# Nanobody substitutions against a SnoaL-like protein

The target is a SnoaL-like domain-containing protein from a Deltaproteobacteria bacterium, possibly a single domain of it: MVPARSSTREPAMKQNDTSERNKAIVRALYEAYNRRDYEAAFAHKAEDYTIEVTGTSWVSGRFQGRDYVRHELLPRVFPEGVTFRLRNLVAEGDVVMAEWENEAHRGGSVYRGRAVEVFEFDGDKIKRVRAYVDPAPQMAFFGEQPPASR

The starting binder is a nanobody (VHH): QVQLQESGGGLVQAGGSLRLSCAASGRTDNLNTMGWFRQAPGKEREFVTAIRWSDGLTNYADSVKGRFTISRDNAKNTAYLQMNSLKPEDTAVYYCAGQLFGFRLREGYIDYWGQGTQVTVSS

In silico complex, binder last:
């Protein structure tokens, strides 16, 4: 009677190929953000994907929809773009975890954040994202309410 | 757009209870926070309570803490306000409010308002 290690050879190989594909997608996503290529940055996000951002600032909460996040949320949060510096990227199956620092300019001020972002895949599409953002610089910079849009 | 429908207002004696409901309909996918404001005659509208839709985080005005409880039913897109130990100073029109961004409700940032429901607390 032979246990699990020998029986996982095929899933482990497919799982390894899946993990490397998923990491490549996420790495390319940050590179696209850094060059302001939002078509590429959102190319692998599911139409109905969700993102949850920790904290209690106005940029925190749960947001749904690739097109909403790309066209409504992102320009309000980072009107002058955002640059990521990836520190660590690890994957297991359909999950990728990315540790990064970011920088964004906003009206002459500079935001510097750090986070771990968790990506959950469905096939080659990102279905759910959770951003565990350092809350202190987030609140200090963004505050409780968005800038007056009116 | 989003429509907010309040219900549950009325006349009650001091010390009594009422429960308000606010049902959200329309494009509610990204409604982040719901809650209530109230306005007594001749006064400015003031914050009462809020609940964040995703995780149920709540906030209360000091004047209602311990007496009012906000809750939510995400499946029905409905928020509930249980008002206990009501006092004459709770008499007001209660407005349901919805906000797309941020947790703390502030009147200038409210995206959607209900029509209001009258709560009258008699002595």

The site on the target combines strand residues Glu52 and Gly61 to Gln64, helix residues Tyr68, Leu73 and Arg76, and loop residues Gly55 to Trp58, Ser60 and Glu144 to Pro146. Numbering runs sequentially along each chain, without an antibody scheme.

Every structure and binding outcome here is a computed prediction, untested by experiment. Each mutant is made from, and compared with, the best design so far, called the incumbent. Substitutions are always in the binder.

## The binder loops around the site

Problem: What does p.Asn32Ser do in CDR1?

Solution: Predicted affinity falls. Asn32 only grazes the target's Ser60, Gly61 and Arg62, and with serine the complex cannot be modelled reliably. A shorter side chain may be even less able to reach this strand.

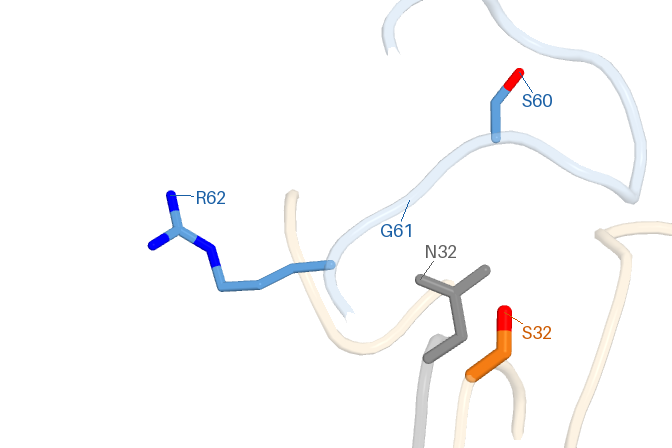
The site of p.Asn32Ser beside target Ser60, Gly61 and Arg62, with the old side chain gray, the new one orange and target residues blue. The close-ups each come from a single predicted structure, whose polar contacts are dashed; a bond that most other predictions lack is treated as absent in the text.

Problem: How does p.Asn30Phe, also in CDR1, fare?

Solution: The mutant is predicted to bind worse. Asn30 hydrogen-bonds to the backbone of target Gln64 and rests against Tyr68. The mutant has no dependable pose, plausibly because a phenyl ring cannot replace the amide's hydrogen bond.

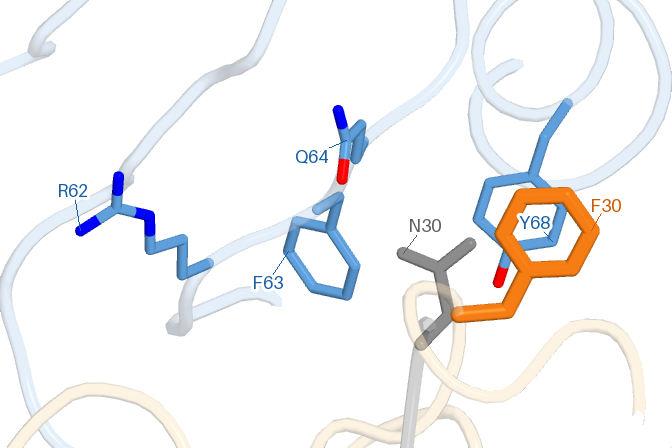
The site of p.Asn30Phe, with target Arg62, Phe63, Gln64 and Tyr68.

Problem: What follows from p.Tyr109Arg in CDR3?

Solution: This substitution is predicted to be deleterious. Tyr109 lies against the target's Gln145 and Pro146, whereas the arginine mutant's placement is uncertain. Aromatic rings pack well on proline, and a flexible, charged chain is probably a poor substitute.

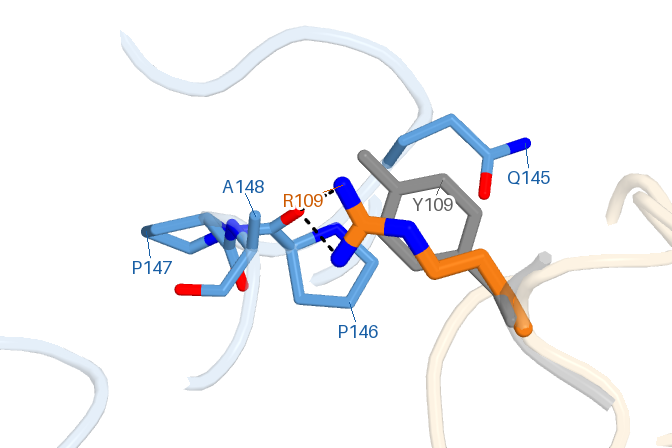
The site of p.Tyr109Arg, with target Gln145 to Ala148.

Problem: What is the effect of p.Ser54Arg in CDR2?

Solution: It is predicted to be harmful. Ser54 sits against target Arg62, and no trustworthy binding arrangement emerges with arginine in its place. Repulsion between the two positive side chains is a possible cause.

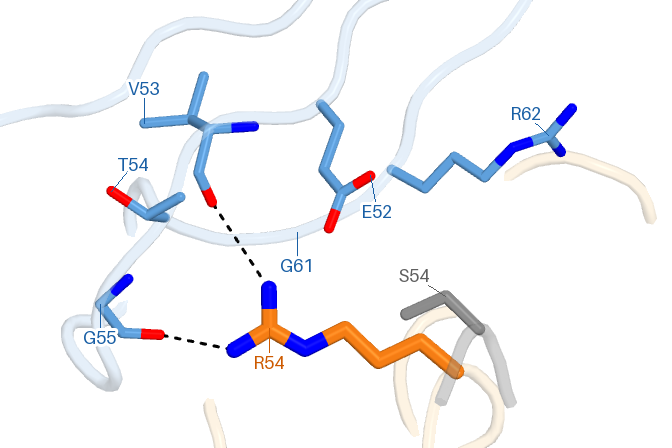
The site of p.Ser54Arg, with target residues including Glu52, Gly61 and Arg62.

Problem: Back in CDR1, what does p.Asn32Gln do?

Solution: Predicted affinity rises sharply. Where asparagine only skims the strand, Gln32 hydrogen-bonds to the backbone of target Arg62 and packs against Phe63. Glutamine carries the same amide on a chain one methylene longer, so reach appears to be what asparagine and serine lack. This mutant becomes the incumbent, and Gln32 is carried forward.

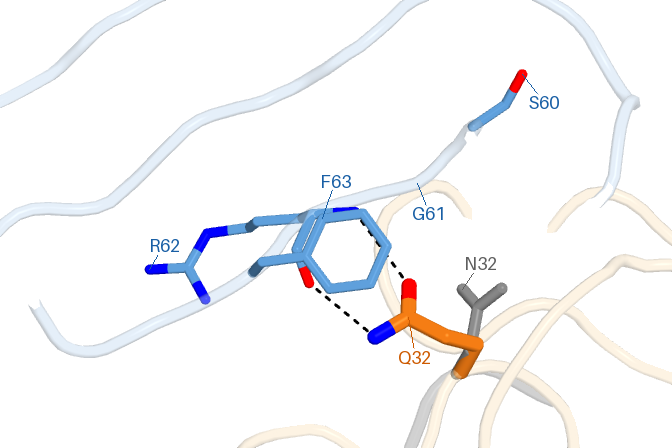
The site of p.Asn32Gln, with target Ser60 to Phe63.

Problem: How does p.Leu57Phe in CDR2 compare with the new incumbent?

Solution: It is predicted to bind worse. Leu57 brushes target Thr56, while Phe57 makes no lasting contact with the target. So faint a lost contact does not readily explain the result.

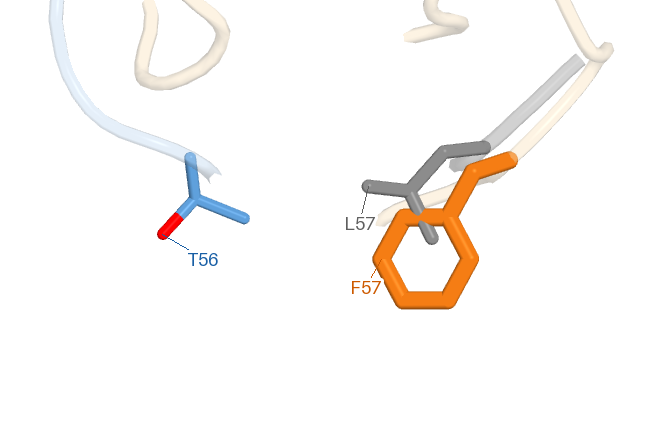
The site of p.Leu57Phe, with target Thr56.

## Around target Trp58, Arg62 and Phe63

Problem: What happens with p.Phe101Leu in CDR3?

Solution: The change is predicted to be neutral, and the incumbent keeps phenylalanine. Phe101 packs against the target's Trp58, Phe63, Leu73, Arg76 and Pro146, a largely hydrophobic patch. Leucine retains all but Leu73, suggesting that nonpolar coverage matters more here than aromaticity.

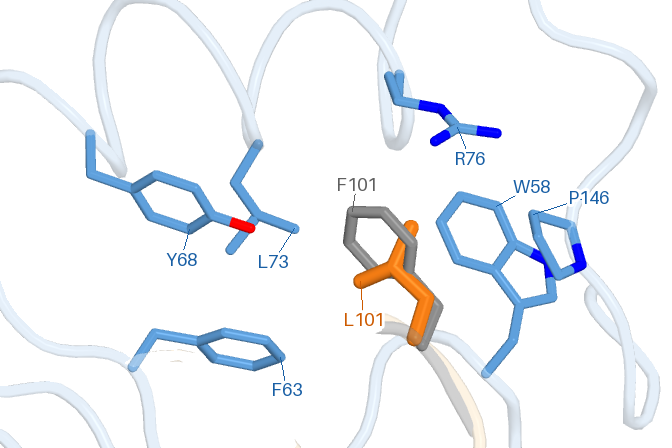
The site of p.Phe101Leu, with target residues including Trp58, Phe63, Leu73, Arg76 and Pro146.

Problem: And with p.Phe101Gln?

Solution: Predicted affinity falls steeply. Gln101 still touches target Trp58 and gains a hydrogen bond to Arg76, but gives up the packing on Phe63, Leu73, Arg76 and Pro146. The new bond apparently cannot pay for placing a polar amide on a greasy surface.

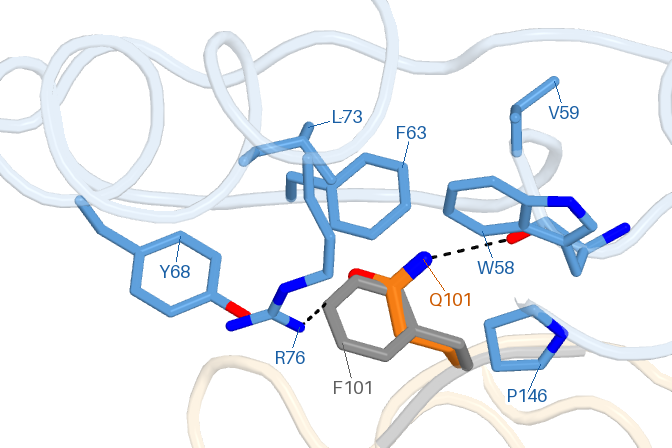
The site of p.Phe101Gln, with target residues including Trp58, Phe63, Leu73 and Arg76.

Problem: In CDR2, what comes of p.Ser54Glu?

Solution: This mutant is predicted to bind much worse. Serine touches only target Arg62; glutamate also packs against Glu52 and Gly61 and hydrogen-bonds to the Arg62 backbone. However, its carboxylate lies close to that of Glu52, and repulsion probably outweighs the added contact. With an acid and a base both nearby, this spot seems to suit neither charge.

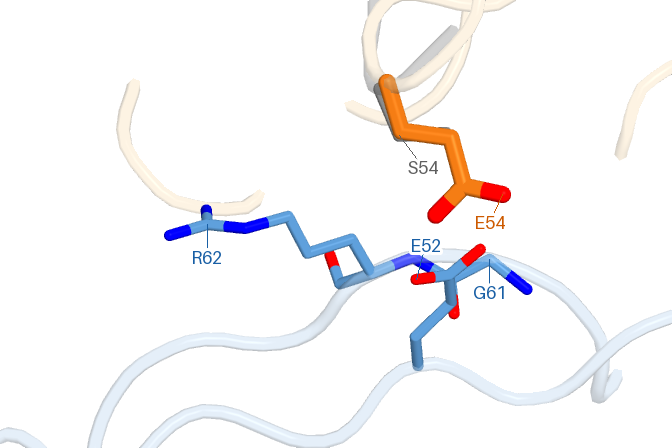
The site of p.Ser54Glu, with target Glu52, Gly61 and Arg62.

Problem: How does CDR3 respond to p.Phe101Met?

Solution: The substitution is predicted to be deleterious. Methionine keeps phenylalanine's contacts with target Trp58 and Leu73 but loses Phe63, Arg76 and Pro146, which leucine retains. Hydrophobicity alone thus seems insufficient: a ring or a branched chain covers this patch better than a slender, flexible one.

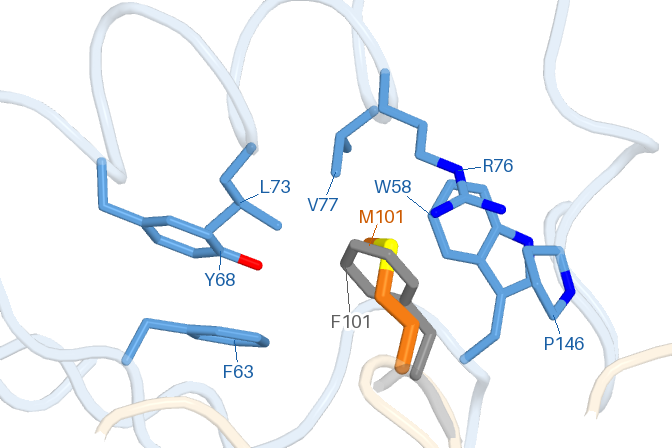
The site of p.Phe101Met, with target residues including Trp58, Phe63, Leu73, Arg76 and Pro146.

Problem: What about the neighbouring p.Leu100Val?

Solution: It is predicted to be very harmful. Leu100 has only a glancing contact with target Phe63, yet the valine mutant cannot be placed with confidence. The contacts do not account for this; valine's branching near the backbone might disturb CDR3 and the positioning of binder Phe101.

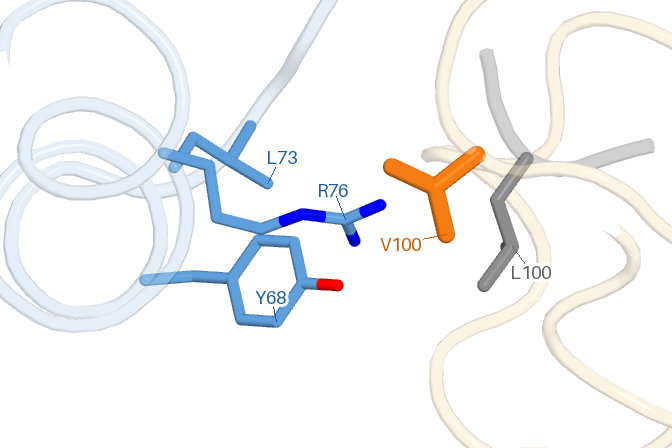
The site of p.Leu100Val, with target Tyr68, Leu73 and Arg76.

## The target's loops and strand edge

Problem: What does p.Tyr109Trp do in CDR3?

Solution: Predicted affinity holds about level, so tyrosine stays. Tyr109 packs on target Gln145 and Pro146, whereas tryptophan shifts to Glu144 and Gln145. Elsewhere, binder Phe101 gains a backbone hydrogen bond to Gln145 but leaves Leu73, binder Arg104 loses its backbone bond to Gln145, and binder Arg106 stops packing on Gln145. The larger ring seems to rearrange the interface without net gain.

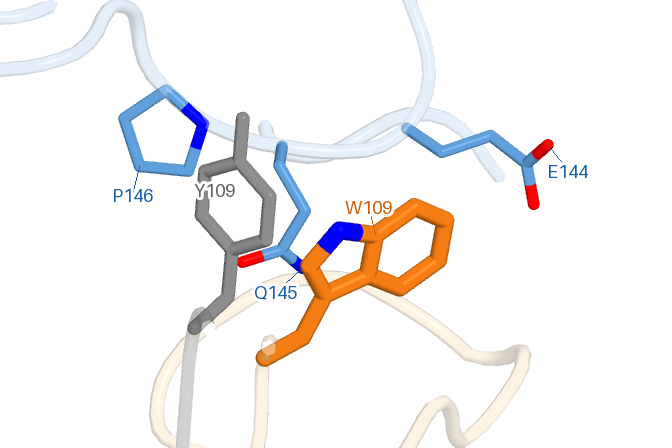
The site of p.Tyr109Trp, with target Glu144, Gln145 and Pro146.

Problem: What is the result of p.Asp29Ala in CDR1?

Solution: It is predicted to be harmless but no improvement, and is not kept. Asp29 has no persistent target contact in the incumbent, and alanine just brushes target Gln64. The carboxylate appears to contribute little.

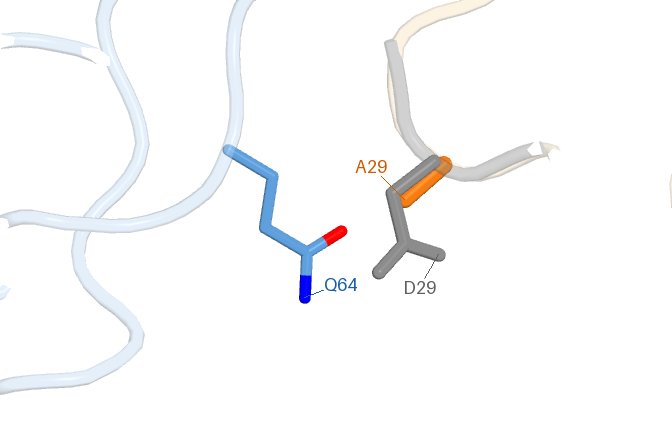
The site of p.Asp29Ala, with target Gln64.

Problem: How does p.Phe103Thr in CDR3 turn out?

Solution: Predicted affinity falls. Phe103 touches target Thr56 only lightly, while threonine packs against it and hydrogen-bonds to its backbone. These gains leave the outcome unexplained, though the ring may help support the binder's own loop.

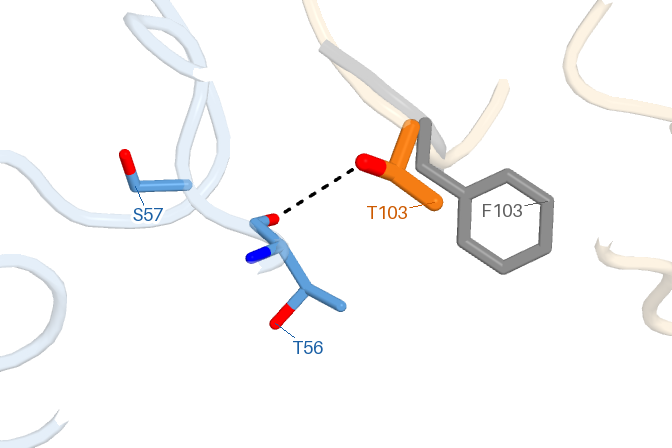
The site of p.Phe103Thr, with target Thr56 and Ser57.

Problem: What does p.Tyr109Gly do to binding?

Solution: The mutant is predicted to bind worse. Tyrosine's packing on target Gln145 and Pro146 shrinks to a faint touch on Gln145, and glycine may also loosen CDR3. Taken with the arginine and tryptophan mutants, this suggests that the position prefers a broad aromatic surface.

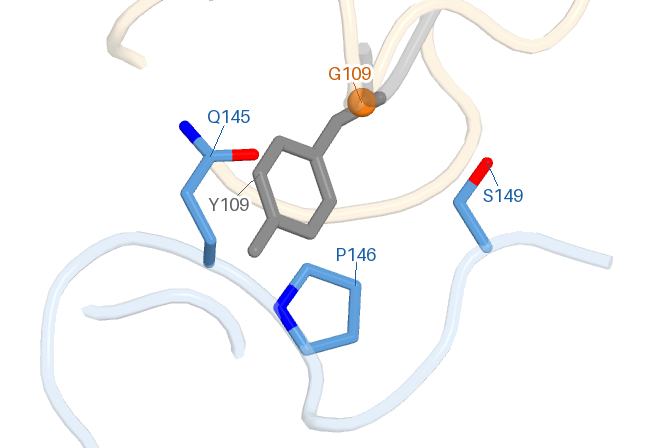
The site of p.Tyr109Gly, with target Gln145, Pro146 and Ser149.

Problem: What follows from p.Arg104Glu in CDR3?

Solution: It is predicted to be strongly deleterious. Arg104 packs against target Glu144, forms a salt bridge with it, and hydrogen-bonds through its own backbone to Gln145. Glutamate preserves the packing and the backbone bond but replaces the salt bridge with neighbouring negative charges. That points to charge as the cause.

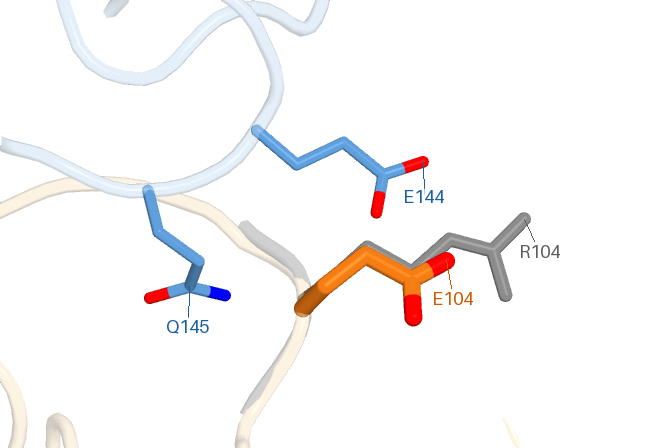
The site of p.Arg104Glu, with target Glu144 and Gln145.

Problem: In CDR1, how does p.Asn30Glu fare?

Solution: Predicted affinity falls a long way. Asn30 bonds to the target's Gln64 backbone and packs on Tyr68, while the glutamate mutant yields no reliable pose. Like phenylalanine, glutamate is larger than asparagine and has no side-chain hydrogen-bond donor, so a compact amide may be what fits here.

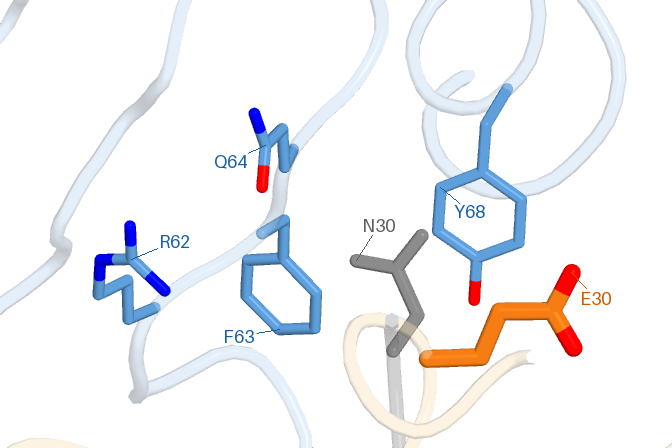
The site of p.Asn30Glu, with target Arg62, Phe63, Gln64 and Tyr68.

Problem: What is the effect of p.Ser54Phe in CDR2?

Solution: The substitution is predicted to be beneficial. Phenylalanine extends serine's contact with target Arg62 to Glu52 and Gly61. Glutamate reaches the same residues, so the advantage probably lies in covering them without a charge. A flat ring can lie over glycine and along the aliphatic parts of the flanking side chains. This mutant becomes the incumbent.

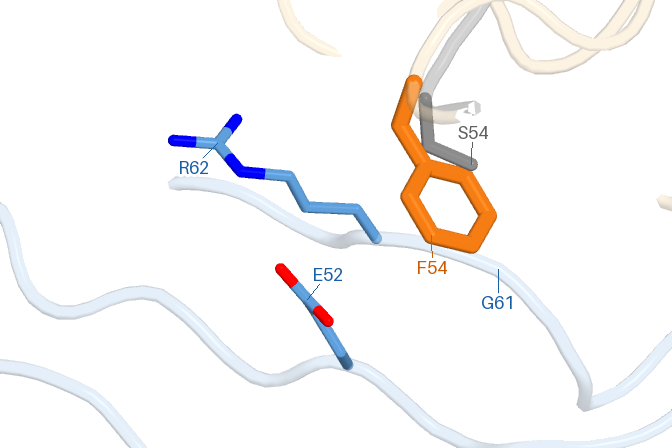
The site of p.Ser54Phe, with target Glu52, Gly61 and Arg62.

## The whole interface

The best design overall carries p.Asn32Gln and p.Ser54Phe: QVQLQESGGGLVQAGGSLRLSCAASGRTDNLQTMGWFRQAPGKEREFVTAIRWFDGLTNYADSVKGRFTISRDNAKNTAYLQMNSLKPEDTAVYYCAGQLFGFRLREGYIDYWGQGTQVTVSS

It is predicted to bind far better than the starting nanobody, and its interface is modelled with confidence. Binder Asp29 and Phe103, though unchanged, now pack against target Gln64 and Thr56, respectively.

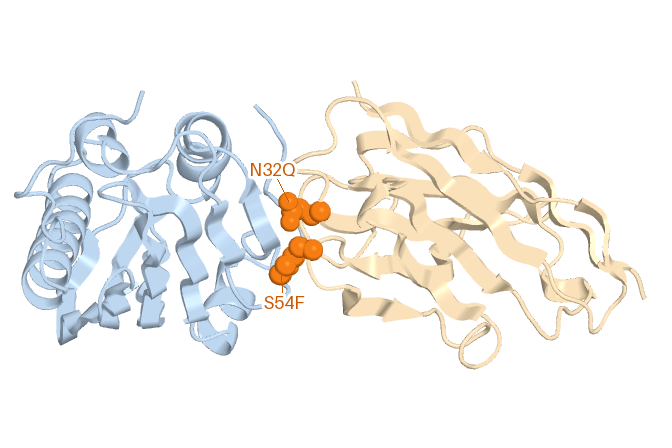
The final complex, with the target pale blue, the binder pale orange and the side chains that differ from the start as orange spheres.

Along the target's Arg62 to Gln64 strand, the predictions favor neutral amides that reach the backbone: asparagine at binder position 30 and the longer glutamine at 32. Over target Glu52, Gly61 and Arg62, they favor an uncharged ring at 54. Binder Arg52 hydrogen-bonds to the target's Gly55 backbone, although no mutant tests its importance.

In CDR3, the predictions favor phenylalanine or leucine at 101 for the patch around target Trp58 and Phe63, a positive side chain at 104 facing Glu144, and tyrosine or tryptophan at 109 beside Gln145, which binder Arg106 also touches.

They disfavor either charge at 54, an acid at 104, glutamine or methionine at 101, arginine or glycine at 109, serine at 32, and phenylalanine or glutamate at 30. They also favor retaining binder Leu57, Leu100 and Phe103, whose replacements lower predicted affinity despite the modest contact these residues make with the target.